Q: What surface does the binder cover on this target, an HU family DNA-binding protein from Bacteria candidate phyla?
The target sequence is MTRADLIEVLAFASGSSKAASERALNAFLAGIRDGLRNGGSTTISGFGTFVVARRAARNGTNPRTGRGIRIPPARVPRFRPSRGLRAALR
The starting design, a 67-residue minibinder, is DDNVKMVAKFFFAIAAIITWIESGDDDIEEEEELLKEIIEAVKNGESRETIEKKLQKLLEEIQKKLQ

Structure prediction before any mutation:
């Protein structure tokens, strides 16, 4: 999986130029990298906010048996699209 | 609209996968494989409906892992 591959699928999905798709991807990747380095959150202007948070250990239910299971703590990525991106989703 | 929805879905999936790779999580092989299949489908000129179905499958796997 390469950056060129990602640009290709984004241009396909958007119907936009590869240049526009590349700019969007570059900003997106930079935001993810910054957020992961800080262990918290980062906001990409015009796109959204990326958060890496820790999920505490918790109990769950095994869907096959109905029995309780322990779910270990995990790092969970979350993304919240900006108002501008959400408007484009309509 | 439909294009923008697909773009947002792709960005969401890319964000999740890259985050897991950067954090050293090696339990993402299914998600990576599905994304590779989508990339190849786009390159091969498969229908938008087929690509959208593959993308929906990828999103479902990511959501399971986020739960």
């Amino acid at each position: 999986m390469t950056r060129a591959d990602l640009i290709e699928v984004l241009a396909f999905a958007s119907g936009s130029s590869k240049a526009a798709s590349e700019r969007a991807l570059n900003a997106f990747l930079a935001g993810i990298r910054d957020g992961l380095r800080n262990g918290g959150s980062t906001t990409i202007s015009g796109f959204g906010t990326f958060v890496v948070a820790r999920r505490a250990a918790r109990n769950g239910t095994n869907p096959r048996t109905g029995r309780g299971i322990r779910i270990p703590p995990a790092r969970v990525p979350r993304f919240r699209p900006s108002r501008g991106l959400r408007a484009a989703l309509r | 609209d439909d294009n923008v929805k697909m773009v947002a879905k792709f960005f969401f999936a890319i964000a999740a996968i890259i985050t897991w790779i950067e954090s050293g999580d090696d339990d993402i092989e299914e998600e990576e494989e599905l994304l590779k299949e989508i990339i190849e489908a786009v390159k091969n000129g498969e229908s938008r409906e087929t690509i959208e179905k593959k993308l929906q499958k990828l999103l479902e796997e990511i959501q399971k892992k986020l739960q």

A: It covers a largely hydrophobic surface formed by the target's N-terminal helices, strand residues such as F47 and F79, and the helix carrying L89. The binder's first helix lies across it, with the second and third at the edges. All structures and binding changes here are computed predictions, not laboratory measurements.

Q: Each design is compared with the template, the best one so far. What does S23A do in the binder's first helix?

A: It is predicted to be tolerated, and the template stays. Serine and alanine both just graze the target's R75, so the hydroxyl seems to contribute little. Elsewhere, the binder's R48 loses a hydrogen bond to the backbone of target A13, without evident cost.

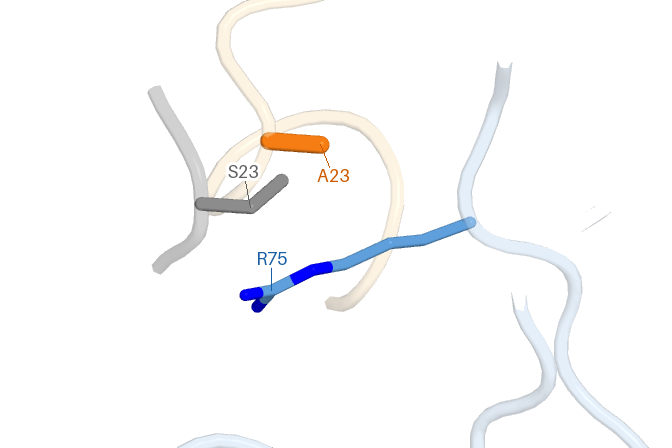
S23A beside target R75, with the old side chain gray, the new one orange and target residues blue. These views use one predicted model apiece and draw its polar contacts as dashes; the text follows the consensus of the predictions, so the two can differ.

Q: What about F11L, in the same helix?

A: Predicted binding is about the same, so F11 stays. The ring rests against target L10, A24, L25, F28 and F47. Leucine gives up A24 and L25, while binder L59 gains contact with target L89. A smaller hydrophobic side chain apparently suffices here.

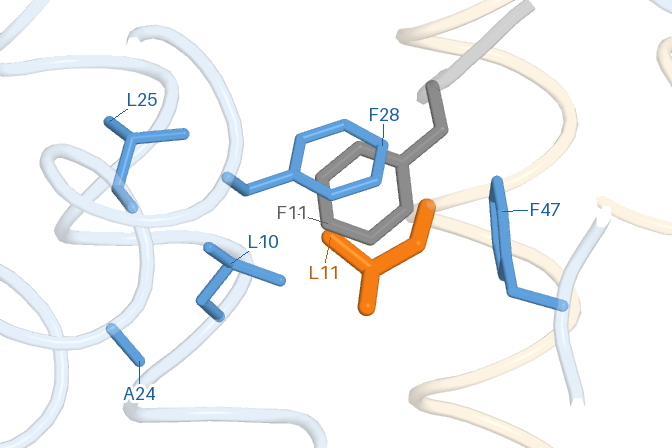
F11L with target L10, A24, L25, F28 and F47.

Q: And Q63E, in the third helix?

A: This substitution is predicted to improve binding, and the design becomes the template. Glutamine has no lasting contact with the target, whereas glutamate forms a salt bridge with its R86. The first helix also gains contacts: binder I14 with target L10, A15 with F47, and T19 with F79. The charge pair may help seat the whole binder.

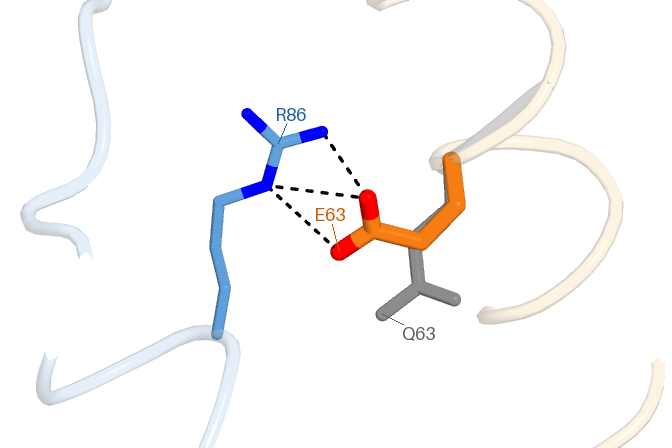
Q63E and target R86, with the old binder laid onto the new pose.

Q: How does A8L fare in the first helix?

A: It is predicted to be advantageous and joins Q63E in the template. Both alanine and leucine only brush target F47 and L89, so the contacts don't explain the gain. Leucine may fill a little more space beside these hydrophobic residues.

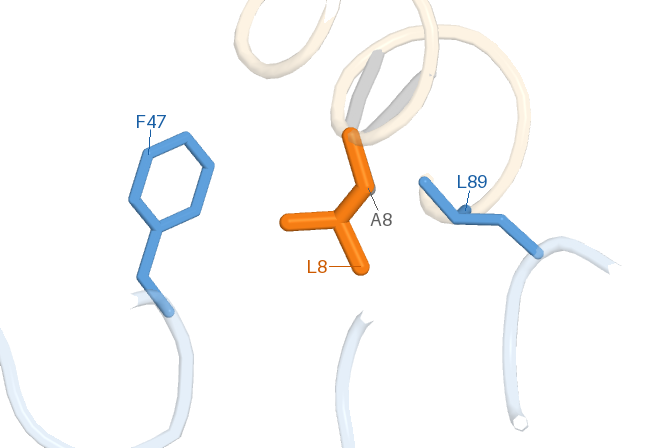
A8L near target F47 and L89.

Q: What happens with K5R, near the start of that helix?

A: Predicted binding hardly moves, and lysine stays. Both side chains hydrogen-bond to the backbone of target A88, though arginine loses lysine's packing against L89. Either long, positive residue seems to suit this end of the target's helix.

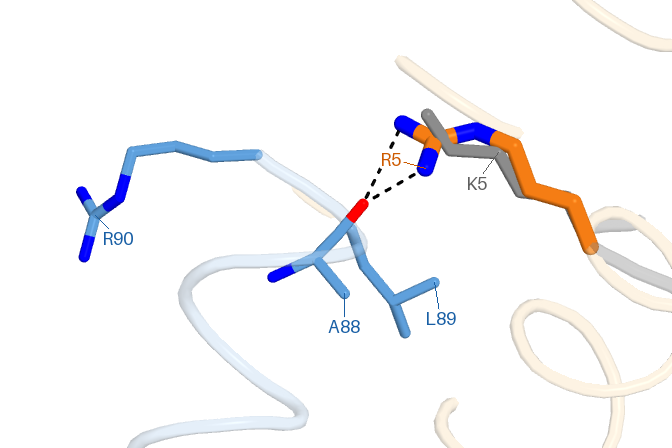
K5R with target A88, L89 and R90.

Q: What does S23A do on the current template?

A: Again it is predicted to be tolerated, and it is not kept. The position now lies against target V76, and alanine maintains that contact as serine does.

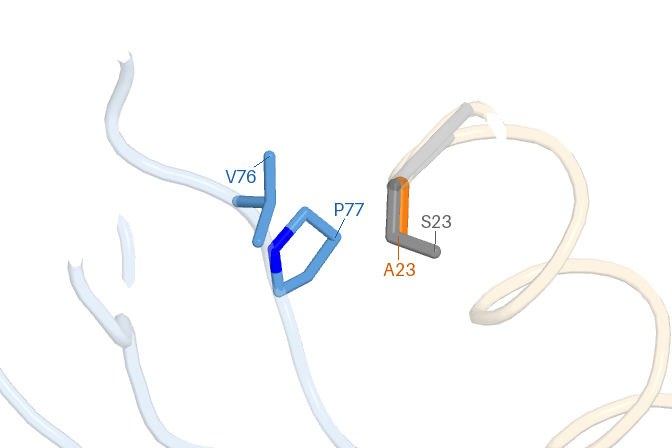
S23A with target V76 and P77.

Q: And L66I, at the end of the third helix?

A: It is predicted to impair binding, so leucine stays. Both residues lie against target P81, leaving the loss unexplained by contacts. Isoleucine branches closer to the backbone and is less favorable in a helix, which might matter here.

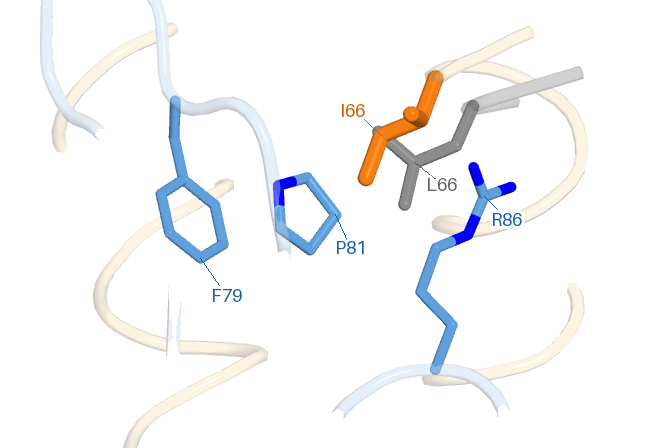
L66I with target F79, P81 and R86.

Q: What about N3W in the first helix together with K43Y in the second?

A: The pair is predicted to be damaging and is dropped. Tryptophan still touches target S14 but loses asparagine's hydrogen bond to its backbone. Tyrosine replaces lysine's salt bridge to target D5 with a hydrogen bond, and leans on E8. Either polar change could be costly, and this design cannot separate them.

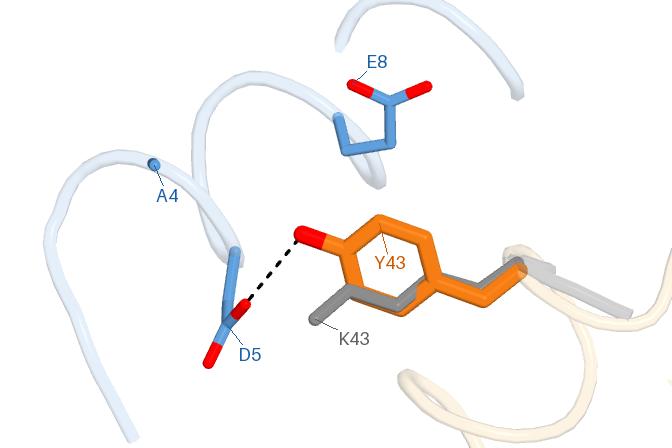
K43Y with target A4, D5 and E8.

Q: How does F10Y do in the first helix?

A: The added hydroxyl is predicted to impair binding, and F10 stays. Phenylalanine contacts target V9 and A13. Tyrosine instead meets L6, V9 and L10, and hydrogen-bonds to the backbone of L6. Binder V7 gains target L10, but F11 loses A24 and I14 loses L6. The new bond probably fails to repay burying a polar group and disturbing the neighbors.

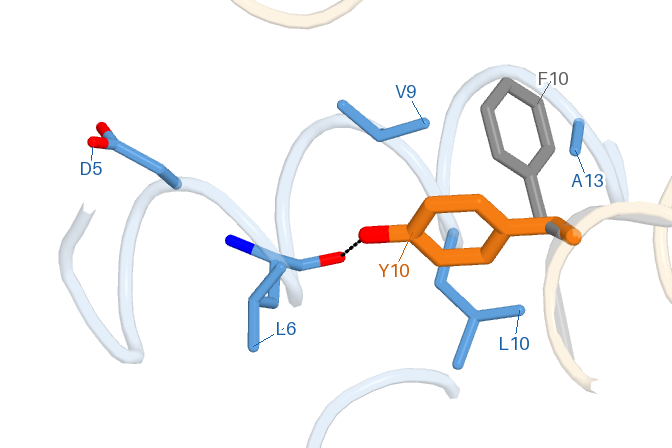
F10Y with target D5, L6, V9, L10 and A13.

Q: And K43R?

A: The prediction is essentially unchanged, so lysine remains. Arginine keeps the salt bridge with target D5 and also pairs with and rests against E8. Either positive residue suits this acidic patch, and the added pairing may be worth little because it competes with water.

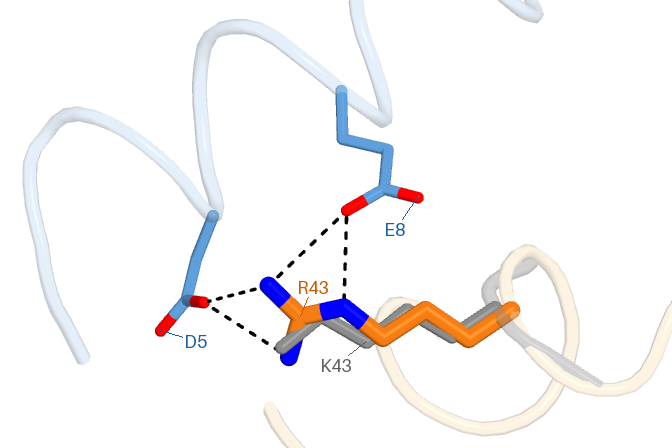
K43R with target D5 and E8.

Q: What comes of L35F in the second helix with I51V in the third?

A: Together they are predicted to improve binding, and both enter the template. Phenylalanine keeps leucine's contact with target M1 and extends to L6. Valine sits against target F12 as isoleucine does, while binder I39 loses target V9. The ring's broader hydrophobic coverage is a plausible cause, but neither substitution appears alone, so the credit belongs to the pair.

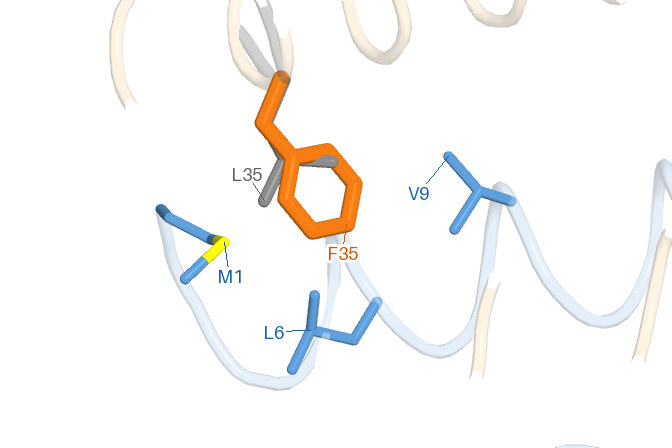
L35F with target M1, L6 and V9.

Q: What about K5R combined with M6F, both in the first helix?

A: This design is predicted to impair binding severely and is set aside. Arginine trades contact with target L89 for a hydrogen bond to the A88 backbone. Phenylalanine touches target F12 and A13, like methionine, but its surroundings shift. Binder F10 leaves target A13 for L6 and L10, and binder A15 loses target F28.

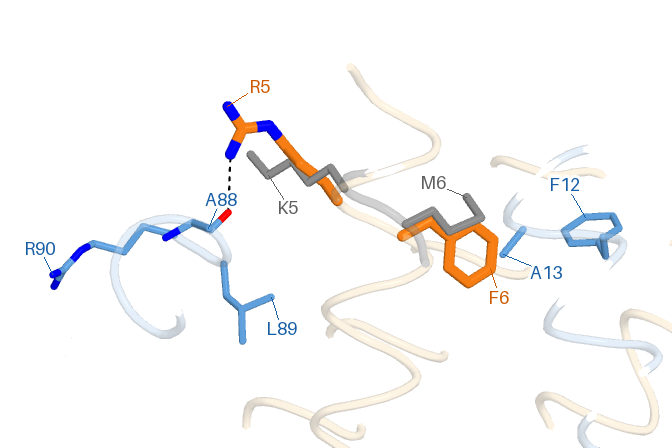
K5R and M6F with target F12, A13, A88, L89 and R90.

Q: And M6F alone?

A: By itself it is predicted to be strongly damaging, so M6 stays. The ring again meets target F12 and A13, binder F10 shifts in the same way, and A15 again loses target F28. Binder I14 also loses target L6. A rigid ring probably cannot settle where flexible methionine does, and so disturbs packing along the helix.

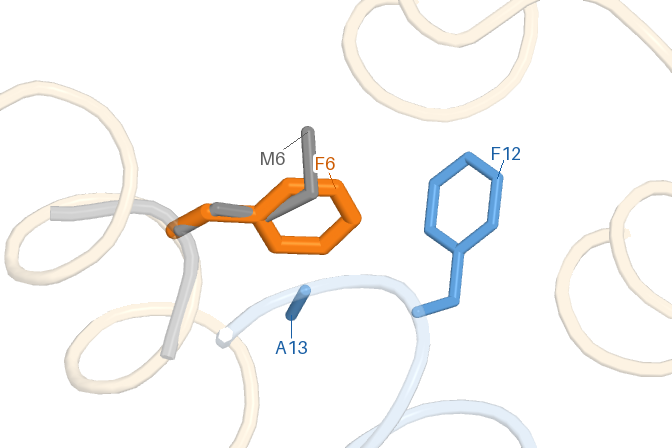
M6F with target F12 and A13.

Q: And K5R alone on this template?

A: It is predicted to be tolerated, without displacing the template. Arginine retains lysine's contact with target L89 and hydrogen-bonds to the backbones of A88, L89 and R90, for no clear benefit. This points to M6F as the source of the combined design's loss.

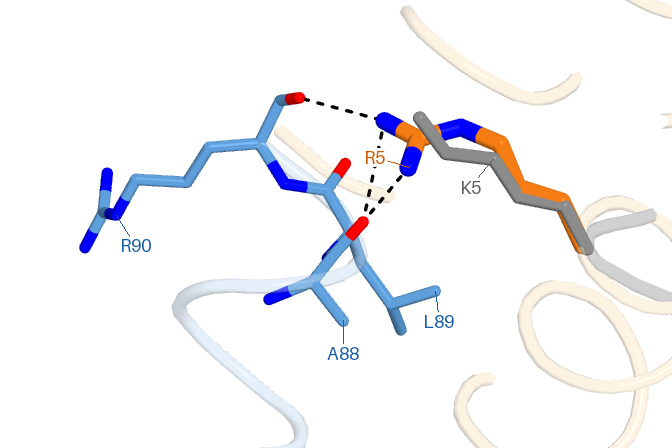
K5R beside target A88, L89 and R90.

Q: What does K9F do, one helical turn along?

A: A large loss of binding is predicted, and lysine stays. Lysine lies against target L89, while phenylalanine spreads over L85, A88 and L89. Binder L59 gains contact with L89 as K5 loses it. The ring may crowd this edge, or the charge may be missed. Added hydrophobic contact does not guarantee a better fit.

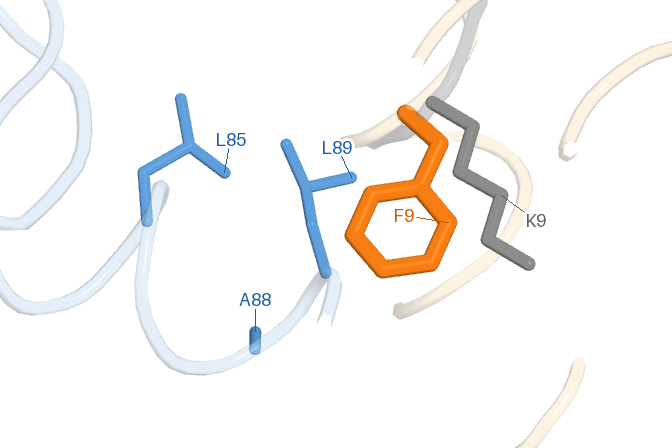
K9F with target L85, A88 and L89.

Q: What about I17M, further down the first helix?

A: It makes no real difference to predicted binding and is not carried forward. Both side chains only skim target M1, which suggests a peripheral position with some freedom.

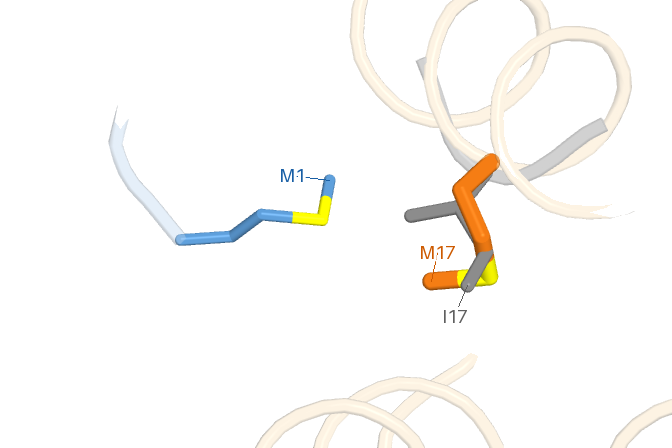
I17M near target M1.

Q: How does L8F fare?

A: Phenylalanine here is predicted to be damaging, so L8 remains. Leucine lightly touches target F47 and L89, whereas the ring presses against F47 and L85. Since leucine outdoes both alanine and phenylalanine, the space seems to suit a medium-sized aliphatic side chain.

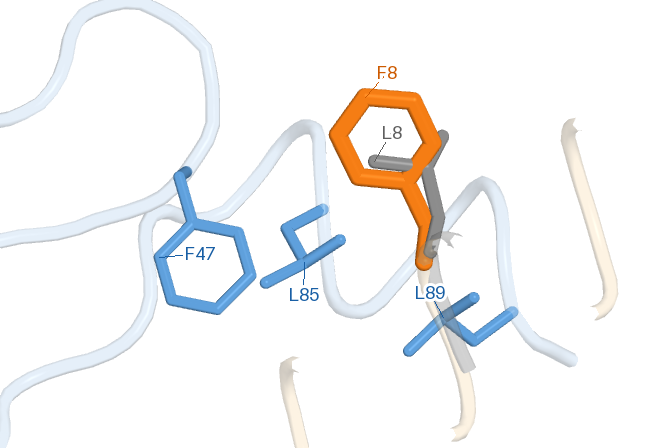
L8F with target F47, L85 and L89.

Q: And A15V in the first helix with I39L in the second?

A: The combination is predicted to impair binding sharply, and neither is kept. Alanine nestles among target F28, F47, F50 and F79, and valine loses F47. Leucine keeps isoleucine's contact with target D5 and adds E8. Elsewhere, binder I17 gains target M1 and F35 gains V9, but K5 loses L89, F11 loses A24 and T19 loses F50. Valine may be too bulky for the aromatic cluster, although I39L could share the blame.

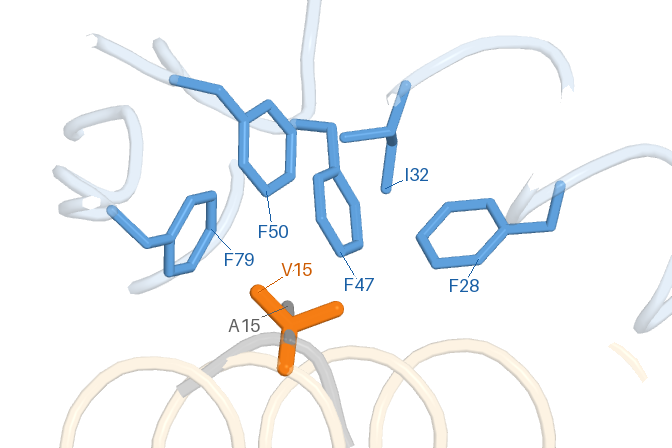
A15V with target F28, I32, F47, F50 and F79.

Q: What does S23K do?

A: It is predicted to be highly damaging, and serine stays. In this template, the backbone of S23 hydrogen-bonds to target R55. With lysine, contact with target V76 persists, but that bond disappears and binder K5 loses target L89. Because alanine is tolerated on earlier templates, the likely trouble is lysine's length, or its positive charge near an arginine.

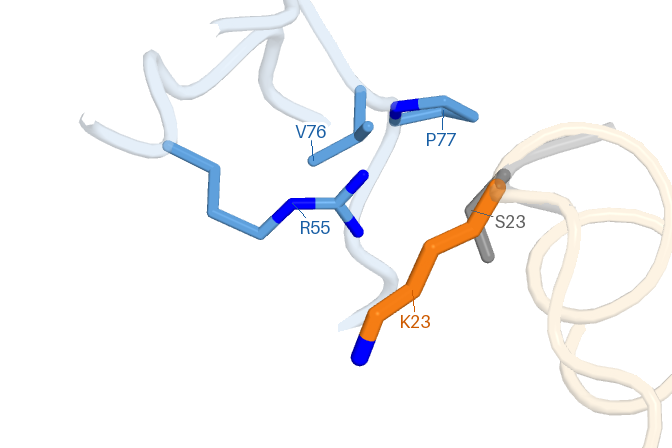
S23K with target R55, V76 and P77.

Q: Which design is best overall?

A: The one carrying A8L, L35F, I51V and Q63E. It is predicted to bind far better than the starting design, and its modelled interface is confident.
Its sequence is DDNVKMVLKFFFAIAAIITWIESGDDDIEEEEELFKEIIEAVKNGESRETVEKKLQKLLEEIEKKLQ

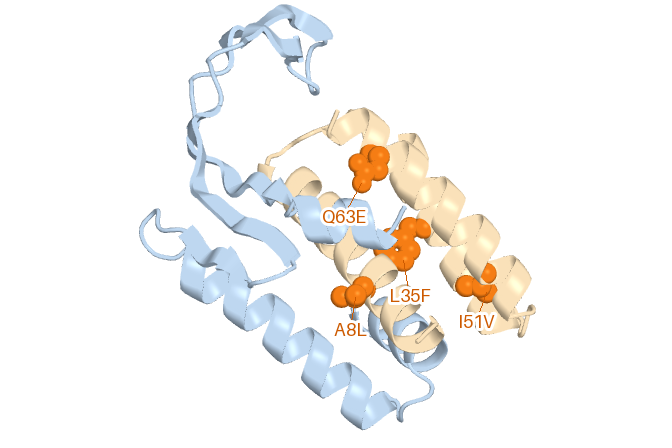
The final complex, with the target pale blue, the binder pale orange and side chains that differ from the start as orange spheres.

Q: What does this target want from a binder?

A: The predictions favor a closely fitted hydrophobic first helix. Flexible M6 and aromatic F10 cover the target around A13, and medium-sized L8 sits near F47. Position 11 accepts phenylalanine or leucine against target L10, F28 and F47. Binder F12 spans target F79, P81, L85 and L89, while small A15 fits the aromatic cluster. From the other helices, the paired F35 and V51 meet the target's N-terminal region, and L66 meets P81.

At the rim, they favor complementary charges: glutamate at binder position 63 for target R86, and lysine or arginine at 43 for target D5. Position 5 also takes either positive residue, 9 favors lysine over phenylalanine, and 23 suits a small side chain.

They disfavor phenylalanine at binder positions 6, 8 and 9, tyrosine at 10, lysine at 23 and isoleucine at 66, as well as the pairs N3W with K43Y and A15V with I39L. In these models, extra contacts often bring nothing, especially when they disturb the packing already in place.